# Mutating a nanobody against chorismate mutase from Rhodospirillales

Target chorismate mutase: MKLLQAHRRRIDELDDRIVRLFAERYGIIEEVAVIKAEHGIPSVLADRVTEVIERNAKYAEELGLDPDLVRRIYTLMVDEACAMEDRLMKKPA

Starting nanobody (VHH): QVQLQESGGGLVQPGGSLRLSCAASGTEAFISIVGWYRQAPGKERELVASISSGGSAGYAESVEGRFTISRDNVKNTLYLQMNSLKPEDTAMYYCRDYLTNSWGQGTQVTVSS

Predicted complex (target, then binder):
Amino acid sequence: MKLLQAHRRRIDELDDRIVRLFAERYGIIEEVAVIKAEHGIPSVLADRVTEVIERNAKYAEELGLDPDLVRRIYTLMVDEACAMEDRLMKKPA
Amino acid sequence: QVQLQESGGGLVQPGGSLRLSCAASGTEAFISIVGWYRQAPGKERELVASISSGGSAGYAESVEGRFTISRDNVKNTLYLQMNSLKPEDTAMYYCRDYLTNSWGQGTQVTVSS
Repeated sequence: MKLLQAHRRRIDELDDRIVRLFAERYGIIEEVAVIKAEHGIPSVLADRVTEVIERNAKYAEELGLDPDLVRRIYTLMVDEACAMEDRLMKKPA
Repeated sequence: QVQLQESGGGLVQPGGSLRLSCAASGTEAFISIVGWYRQAPGKERELVASISSGGSAGYAESVEGRFTISRDNVKNTLYLQMNSLKPEDTAMYYCRDYLTNSWGQGTQVTVSS
């Protein structure tokens, strides 16, 4: 049956926007990597890593989402951002 | 489901060195960001160092240049090499697995003459 088609379409539209926002976020990480390389700033700043993860977990709680879910998502996202920065900073153009 | 166990703490004179270890077990242990925190008496727990799954490390300003975080992804073990220790480094040191938000029980480091 086609009972859930409208709901699935709404979810698909949200997922498209979510993925696009991830791509935009990593685009900014690329810009940051260039600045870090130019100014001798380390790719990982310990305070910032924790701050990003915990701030967004707290924001999730305010929005009625499970903060542990968002903490896991951002931990993985930040971990990948570190890998991207390392790759870009080792071979700056 | 993730269990973390710190070791290697002790009493050391200023200027001395210690190497902390954190052994992890359980599903999803140490697959992402991991780190070391510390808590001195009467103070809040503070970040000391973190390390990404790919080995990229970051440090608090108070320990940069003196401490080195490292990880062995095969053994699921996190390390903290602490050199040039100061009385201000005296604290209970905790291992954290960020993905599972798991903490160890801590290992005491005391720097005193």

The site was mostly helical, spanning target residues A46 to E54 and D68 to D86, plus loop residues S43 and V44. Numbering is sequential along each chain rather than by an antibody scheme. Every structure and binding effect here was computed, not measured. Each step mutated the incumbent, the best nanobody so far, and was compared with it.

## Step 1: S to H at position 32, S to M at position 56

Binder S32 in CDR1 hydrogen-bonded to target D79, and S56 in CDR2 to target D86. Predicted binding went down. H32 kept its bond and added target L76, while M56 lay against target S43, L45, C82 and E85. The extra packing may not have repaid losing the D86 bond and binder I33's contact with target T75.

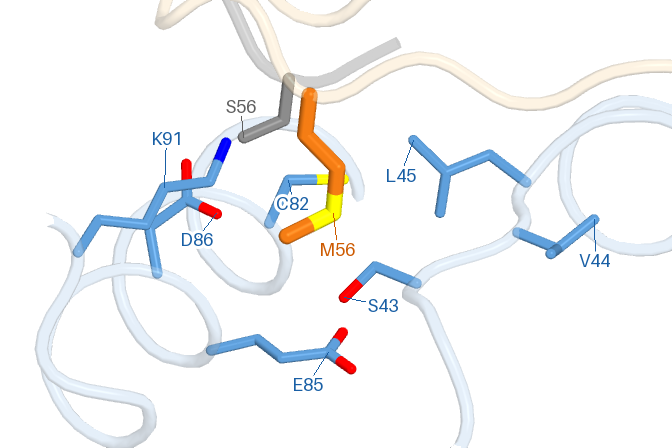
S to M at position 56 near target S43, L45, C82, E85 and D86, with the old side chain gray, the new one orange and target residues blue. These views use one predicted model apiece and draw its polar contacts as dashes; the text follows the consensus of the predictions, so the two can differ.

## Step 2: S to N at position 53, Y to N at position 98

Binder S53 in CDR2 bonded to target D79 through backbone and side chain. Y98 in CDR3 bonded to target T50 and packed against T50 and I53. The binding prediction weakened relative to the incumbent. No reliable pose emerged, so neither mutation could be singled out.

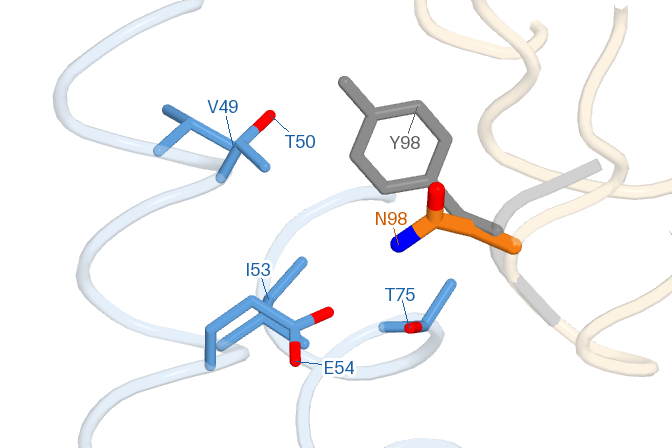
Y to N at position 98 beside target T50 and I53.

## Step 3: S to Y at position 52, S to A at position 56

In CDR2, S52 rested on target C82 and S56 bonded to target D86. With these mutations, modelled binding declined. Y52 reached target V44, V49, V78, D79 and C82, but A56 only grazed the surface. Losing the hydroxyl at 56 may have outweighed the new packing, or tyrosine may have fitted poorly.

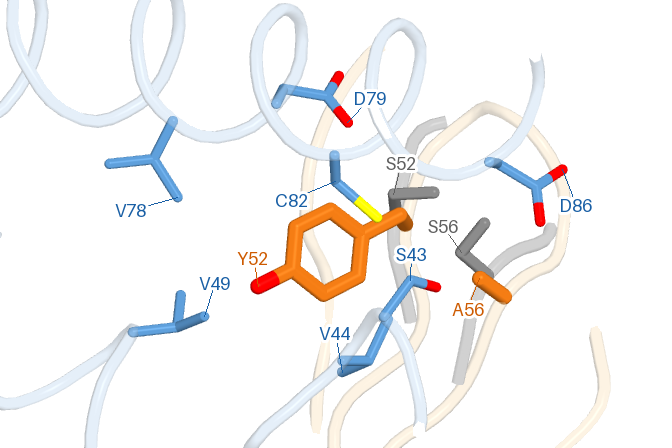
S to Y at position 52 and S to A at position 56 near target V44, D79, C82 and D86.

## Step 4: G to I at position 58, Y to W at position 59

Both CDR2 residues brushed target A46, and G58 also grazed target V44. Predicted binding moved downward. The model found no convincing placement, leaving no contacts to explain why.

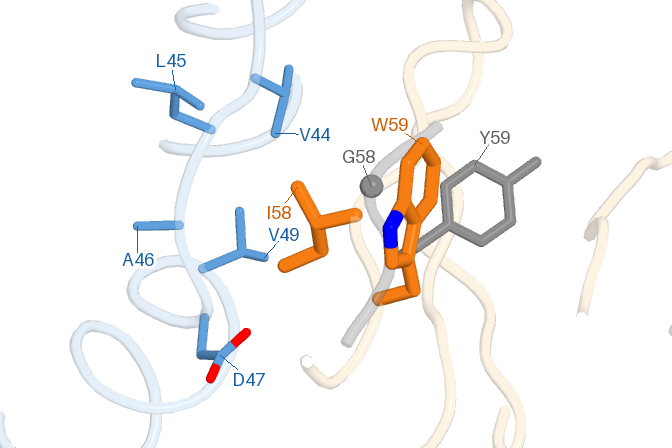
G to I at position 58 and Y to W at position 59 near target V44 and A46.

## Step 5: Y to H at position 59, L to Y at position 99

Binder Y59 skimmed target A46, while L99 in CDR3 lay on target R72, T75 and L76. The prediction improved, and both mutations were carried forward. H59 stayed peripheral, Y99 packed against R72 and L76, and binder S32 gained a bond to the target T75 backbone. An aromatic ring can lie well along arginine, which suggests a role for Y99, though the pair was not separated.

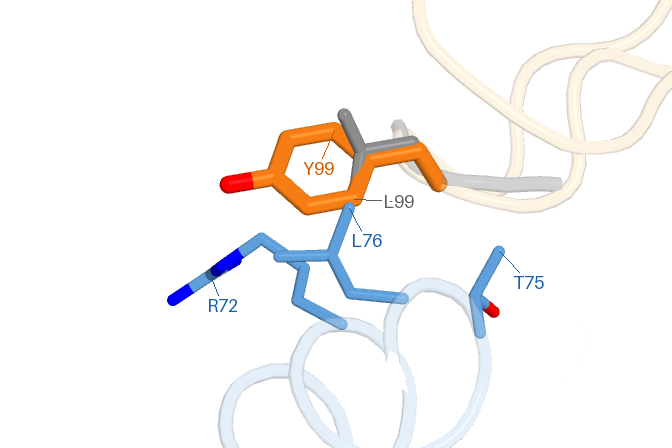
L to Y at position 99 beside target R72, T75 and L76.

## Step 6: S to I at position 52

In the new incumbent, S52 made only glancing contact with target D79 and C82. With isoleucine there, computed binding improved, and the mutation was kept. I52 packed against target D79, C82 and A83, and binder I33 gained a backbone bond to D79. The branched hydrophobic side chain probably filled space that serine had left open.

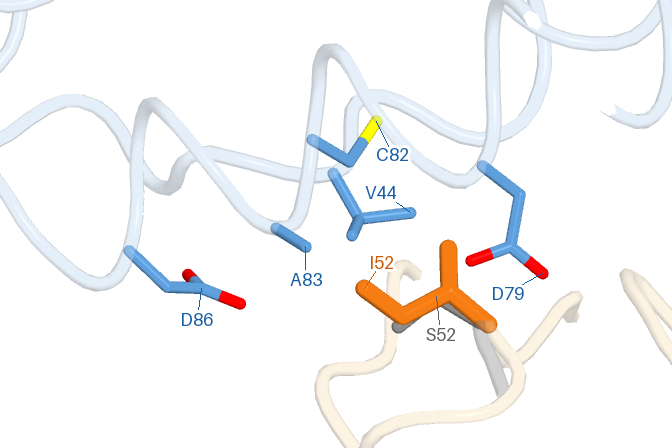
S to I at position 52 beside target D79, C82 and A83.

## Step 7: S to T at position 32, Y to S at position 99

Binder S32 bonded to target D79 and the T75 backbone, and Y99 covered target R72 and L76. Predicted binding fell sharply. T32 touched L76 and D79 without either bond, and S99 hardly reached the target. Binder I52 picked up target V44, but I33 lost its backbone bond. Lost hydrogen bonds and the missing ring could both have contributed.

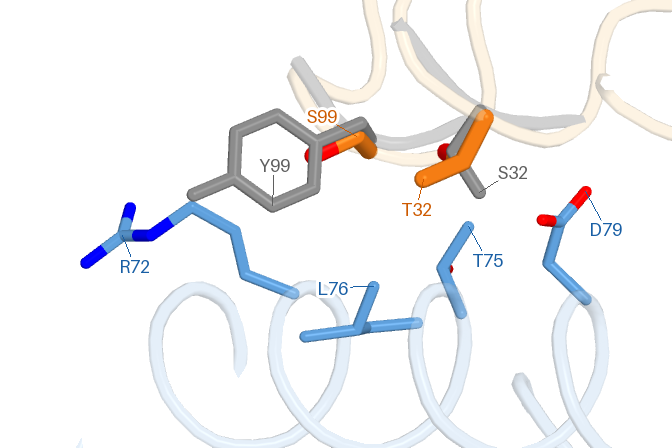
S to T at position 32 and Y to S at position 99 near target R72, T75, L76 and D79.

## Step 8: I to D at position 33, I to A at position 52

Binder I33 in CDR1 sat against target V49, T75, V78 and D79, with its backbone bonded to D79. I52 covered target D79, C82 and A83. The binding prediction was far weaker than the incumbent's. There was no dependable pose. Aspartate plausibly clashed with a greasy patch beside an acid, while alanine offered less packing.

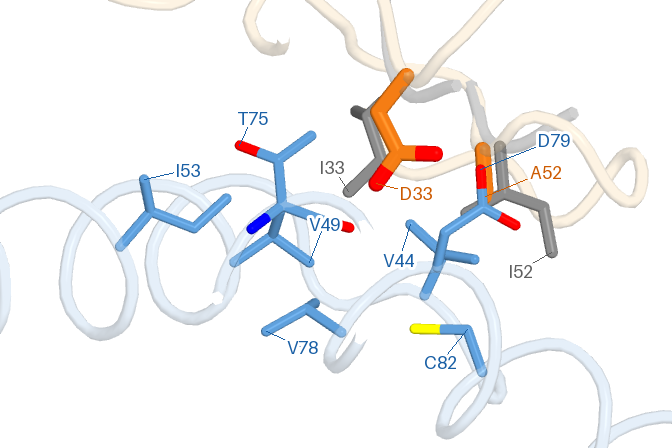
I to D at position 33 and I to A at position 52, overlaid on the incumbent's pose near target V49, V78, D79 and C82.

## Step 9: S to A at position 50, A to G at position 57

Both CDR2 residues grazed target V44, and S50 also brushed target A46. With this pair, modelled binding improved, giving a new incumbent. Binder A50 settled against A46, G57 remained marginal, and I52 reached V44, although framework Y37 lost its bond to target T50. Smaller side chains may have allowed closer seating, but neither mutation was tested alone.

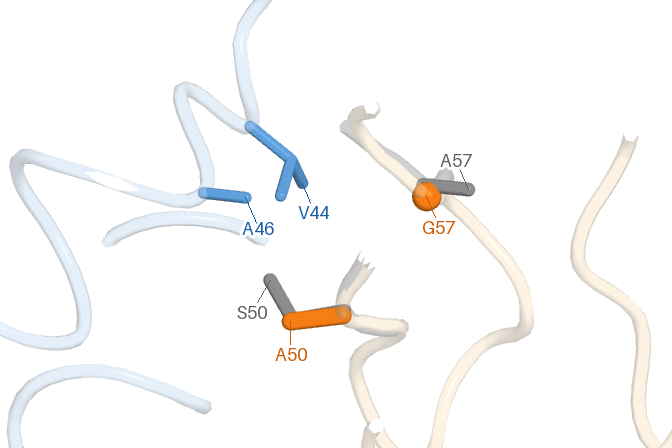
S to A at position 50 and A to G at position 57 near target V44 and A46.

## Step 10: Y to W at position 98

Binder Y98 bonded to target T50 and leaned on T50 and I53. Predicted binding went down. W98 touched target I53 and T75 but made no T50 bond. Binder I33 lost its backbone bond, and framework L47 its contact with target D47. The larger ring, lacking tyrosine's hydroxyl, probably shifted the fit.

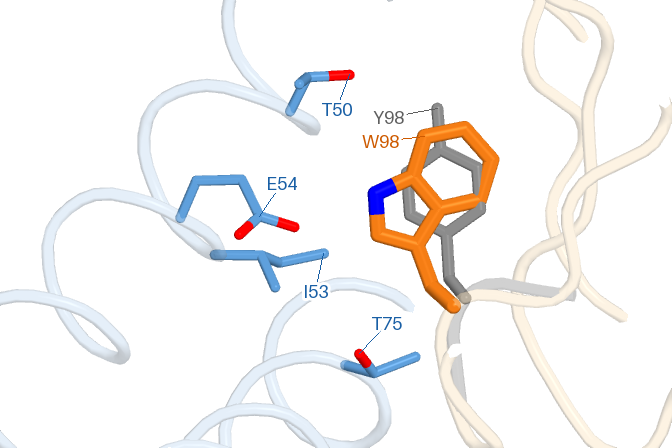
Y to W at position 98 beside target T50, I53 and T75.

## Step 11: S to D at position 56, Y to W at position 98

Binder S56 bonded to target D86, and Y98 to target T50. The prediction weakened greatly. W98 packed against target T50, I53 and T75 without a hydrogen bond, and binder I33's backbone bond vanished again. D56 bonded to target S43 but sat close to D86. Since tryptophan alone had cost less, repulsion between the two acids likely deepened the loss.

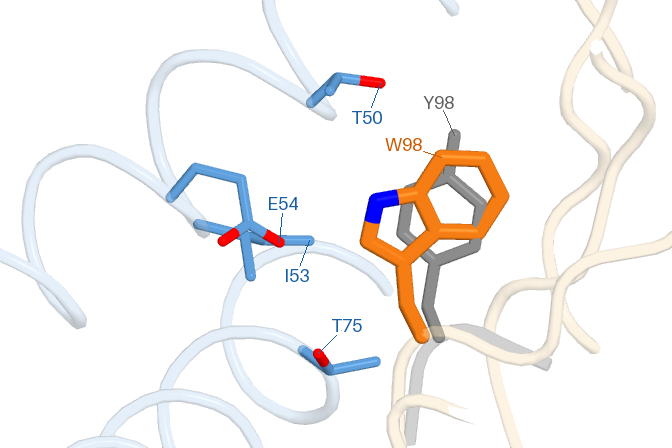
Y to W at position 98 among target T50, I53, E54 and T75.

## Step 12: A to L at position 50, R to P at position 96

Binder A50 rested on target A46. R96 in CDR3 formed a salt bridge with target E54, despite lying near the positive target R71. With both mutations, computed binding declined steeply. L50 touched target A46 and V49, while P96 held no stable contact. CDR1 lost its V49 contact and both bonds involving backbone. The missing salt bridge, proline's rigidity or leucine's bulk could each have been responsible.

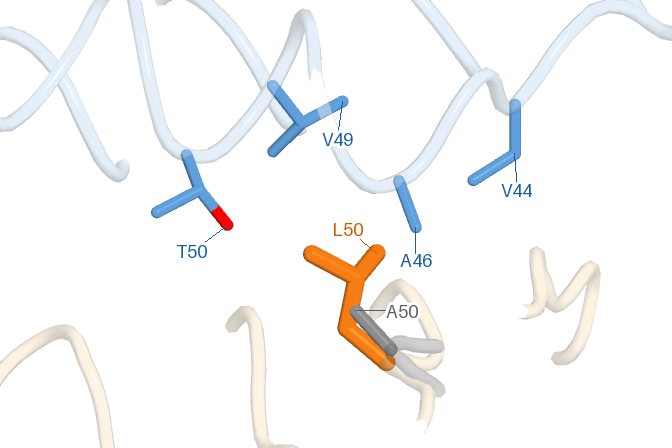
A to L at position 50 beside target A46 and V49.

## Step 13: I to W at position 33, S to Y at position 56

Binder I33 nestled among target V49, T75, V78 and D79, and S56 bonded to target D86. Predicted binding dropped a long way. No trustworthy pose was found. The large rings may not have fitted where compact side chains had sat.

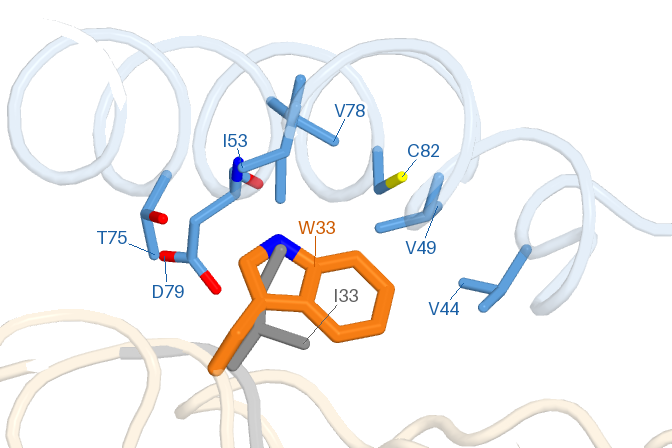
I to W at position 33 near target V49, T75, V78 and D79.

## Step 14: S to G at position 53, Y to L at position 99

Binder S53 held target D79 through backbone and side chain, and Y99 lay on target R72 and L76. The binding prediction was much weaker. G53 kept only the backbone bond. L99 resumed its original contacts, and binder S32 lost its bond to the target T75 backbone. That bond had arrived with Y99, hinting that the ring supported it, but the lost hydroxyl at 53 may also have mattered.

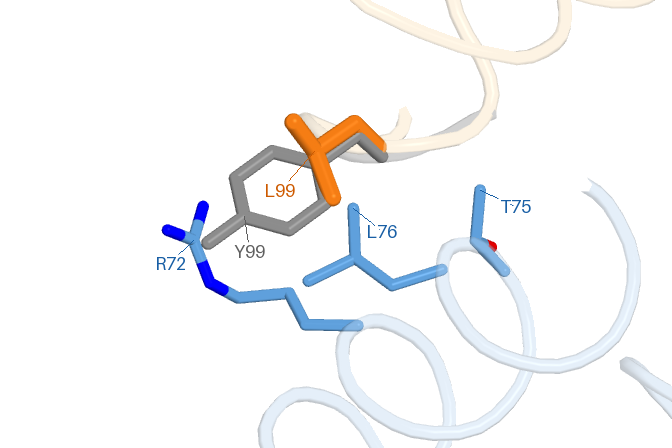
Y to L at position 99 beside target R72, T75 and L76.

## Step 15: S to N at position 32

Binder S32 bonded to target D79 and the T75 backbone. With asparagine there, modelled binding declined. N32 touched target T75, L76 and D79 but made neither bond, and binder I33 lost its backbone bond too. Serine's small size and short reach apparently suited this spot better.

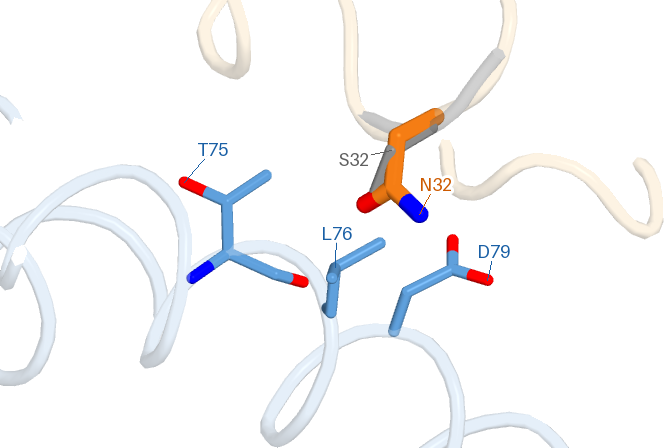
S to N at position 32 beside target T75, L76 and D79.

## Step 16: S to D at position 53, G to P at position 57

Binder S53 bonded to target D79, and G57 just brushed target V44. Predicted binding fell steeply. Without a credible pose the cause stayed uncertain, but aspartate could have repelled D79, and proline could have strained CDR2.

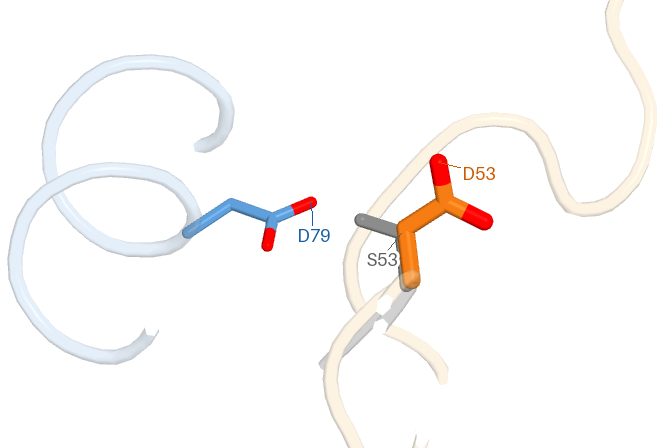
S to D at position 53 beside target D79.

## The resulting design

The best design was the incumbent from step 9: QVQLQESGGGLVQPGGSLRLSCAASGTEAFISIVGWYRQAPGKERELVAAIISGGSGGHAESVEGRFTISRDNVKNTLYLQMNSLKPEDTAMYYCRDYYTNSWGQGTQVTVSS

It carried A50, I52, G57, H59 and Y99. Its interface was modelled with confidence, and its predicted binding was far better than the starting nanobody's.

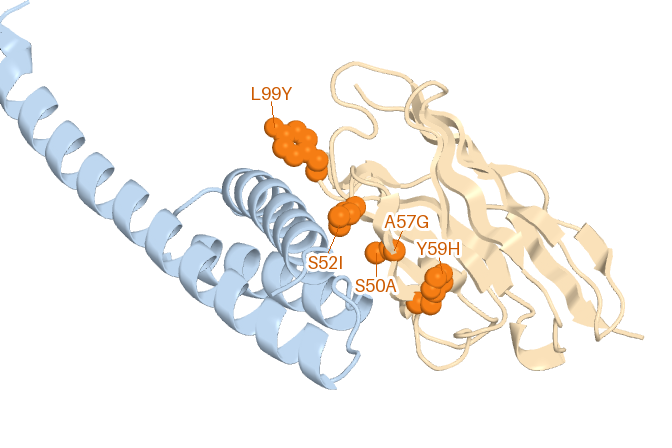
The whole final complex, with the target pale blue, the binder pale orange and side chains that differ from the start as orange spheres.

## What this target wants

The predictions favored small hydrogen-bonding side chains facing the target's acids: binder S32 and S53 at D79, and S56 at D86. Around those, they favored compact hydrophobic packing, with binder I33 against target V49, T75 and V78, I52 against V44, C82 and A83, and A50 against A46. In CDR3, the preferred design used R96 to pair with target E54, Y98 to bond to T50, and Y99 to cover R72 and L76.

The predictions argued against acids near target D79 or D86, larger residues at binder position 32, tryptophan at 98, and trading hydrogen bonds for broader contact. Variants with proline at 57 or 96, or large rings at 33, 52 or 56, also fared worse, though each carried a second mutation. The clearest single gain came from isoleucine at 52, which added packing while the surrounding hydrogen bonds stayed intact.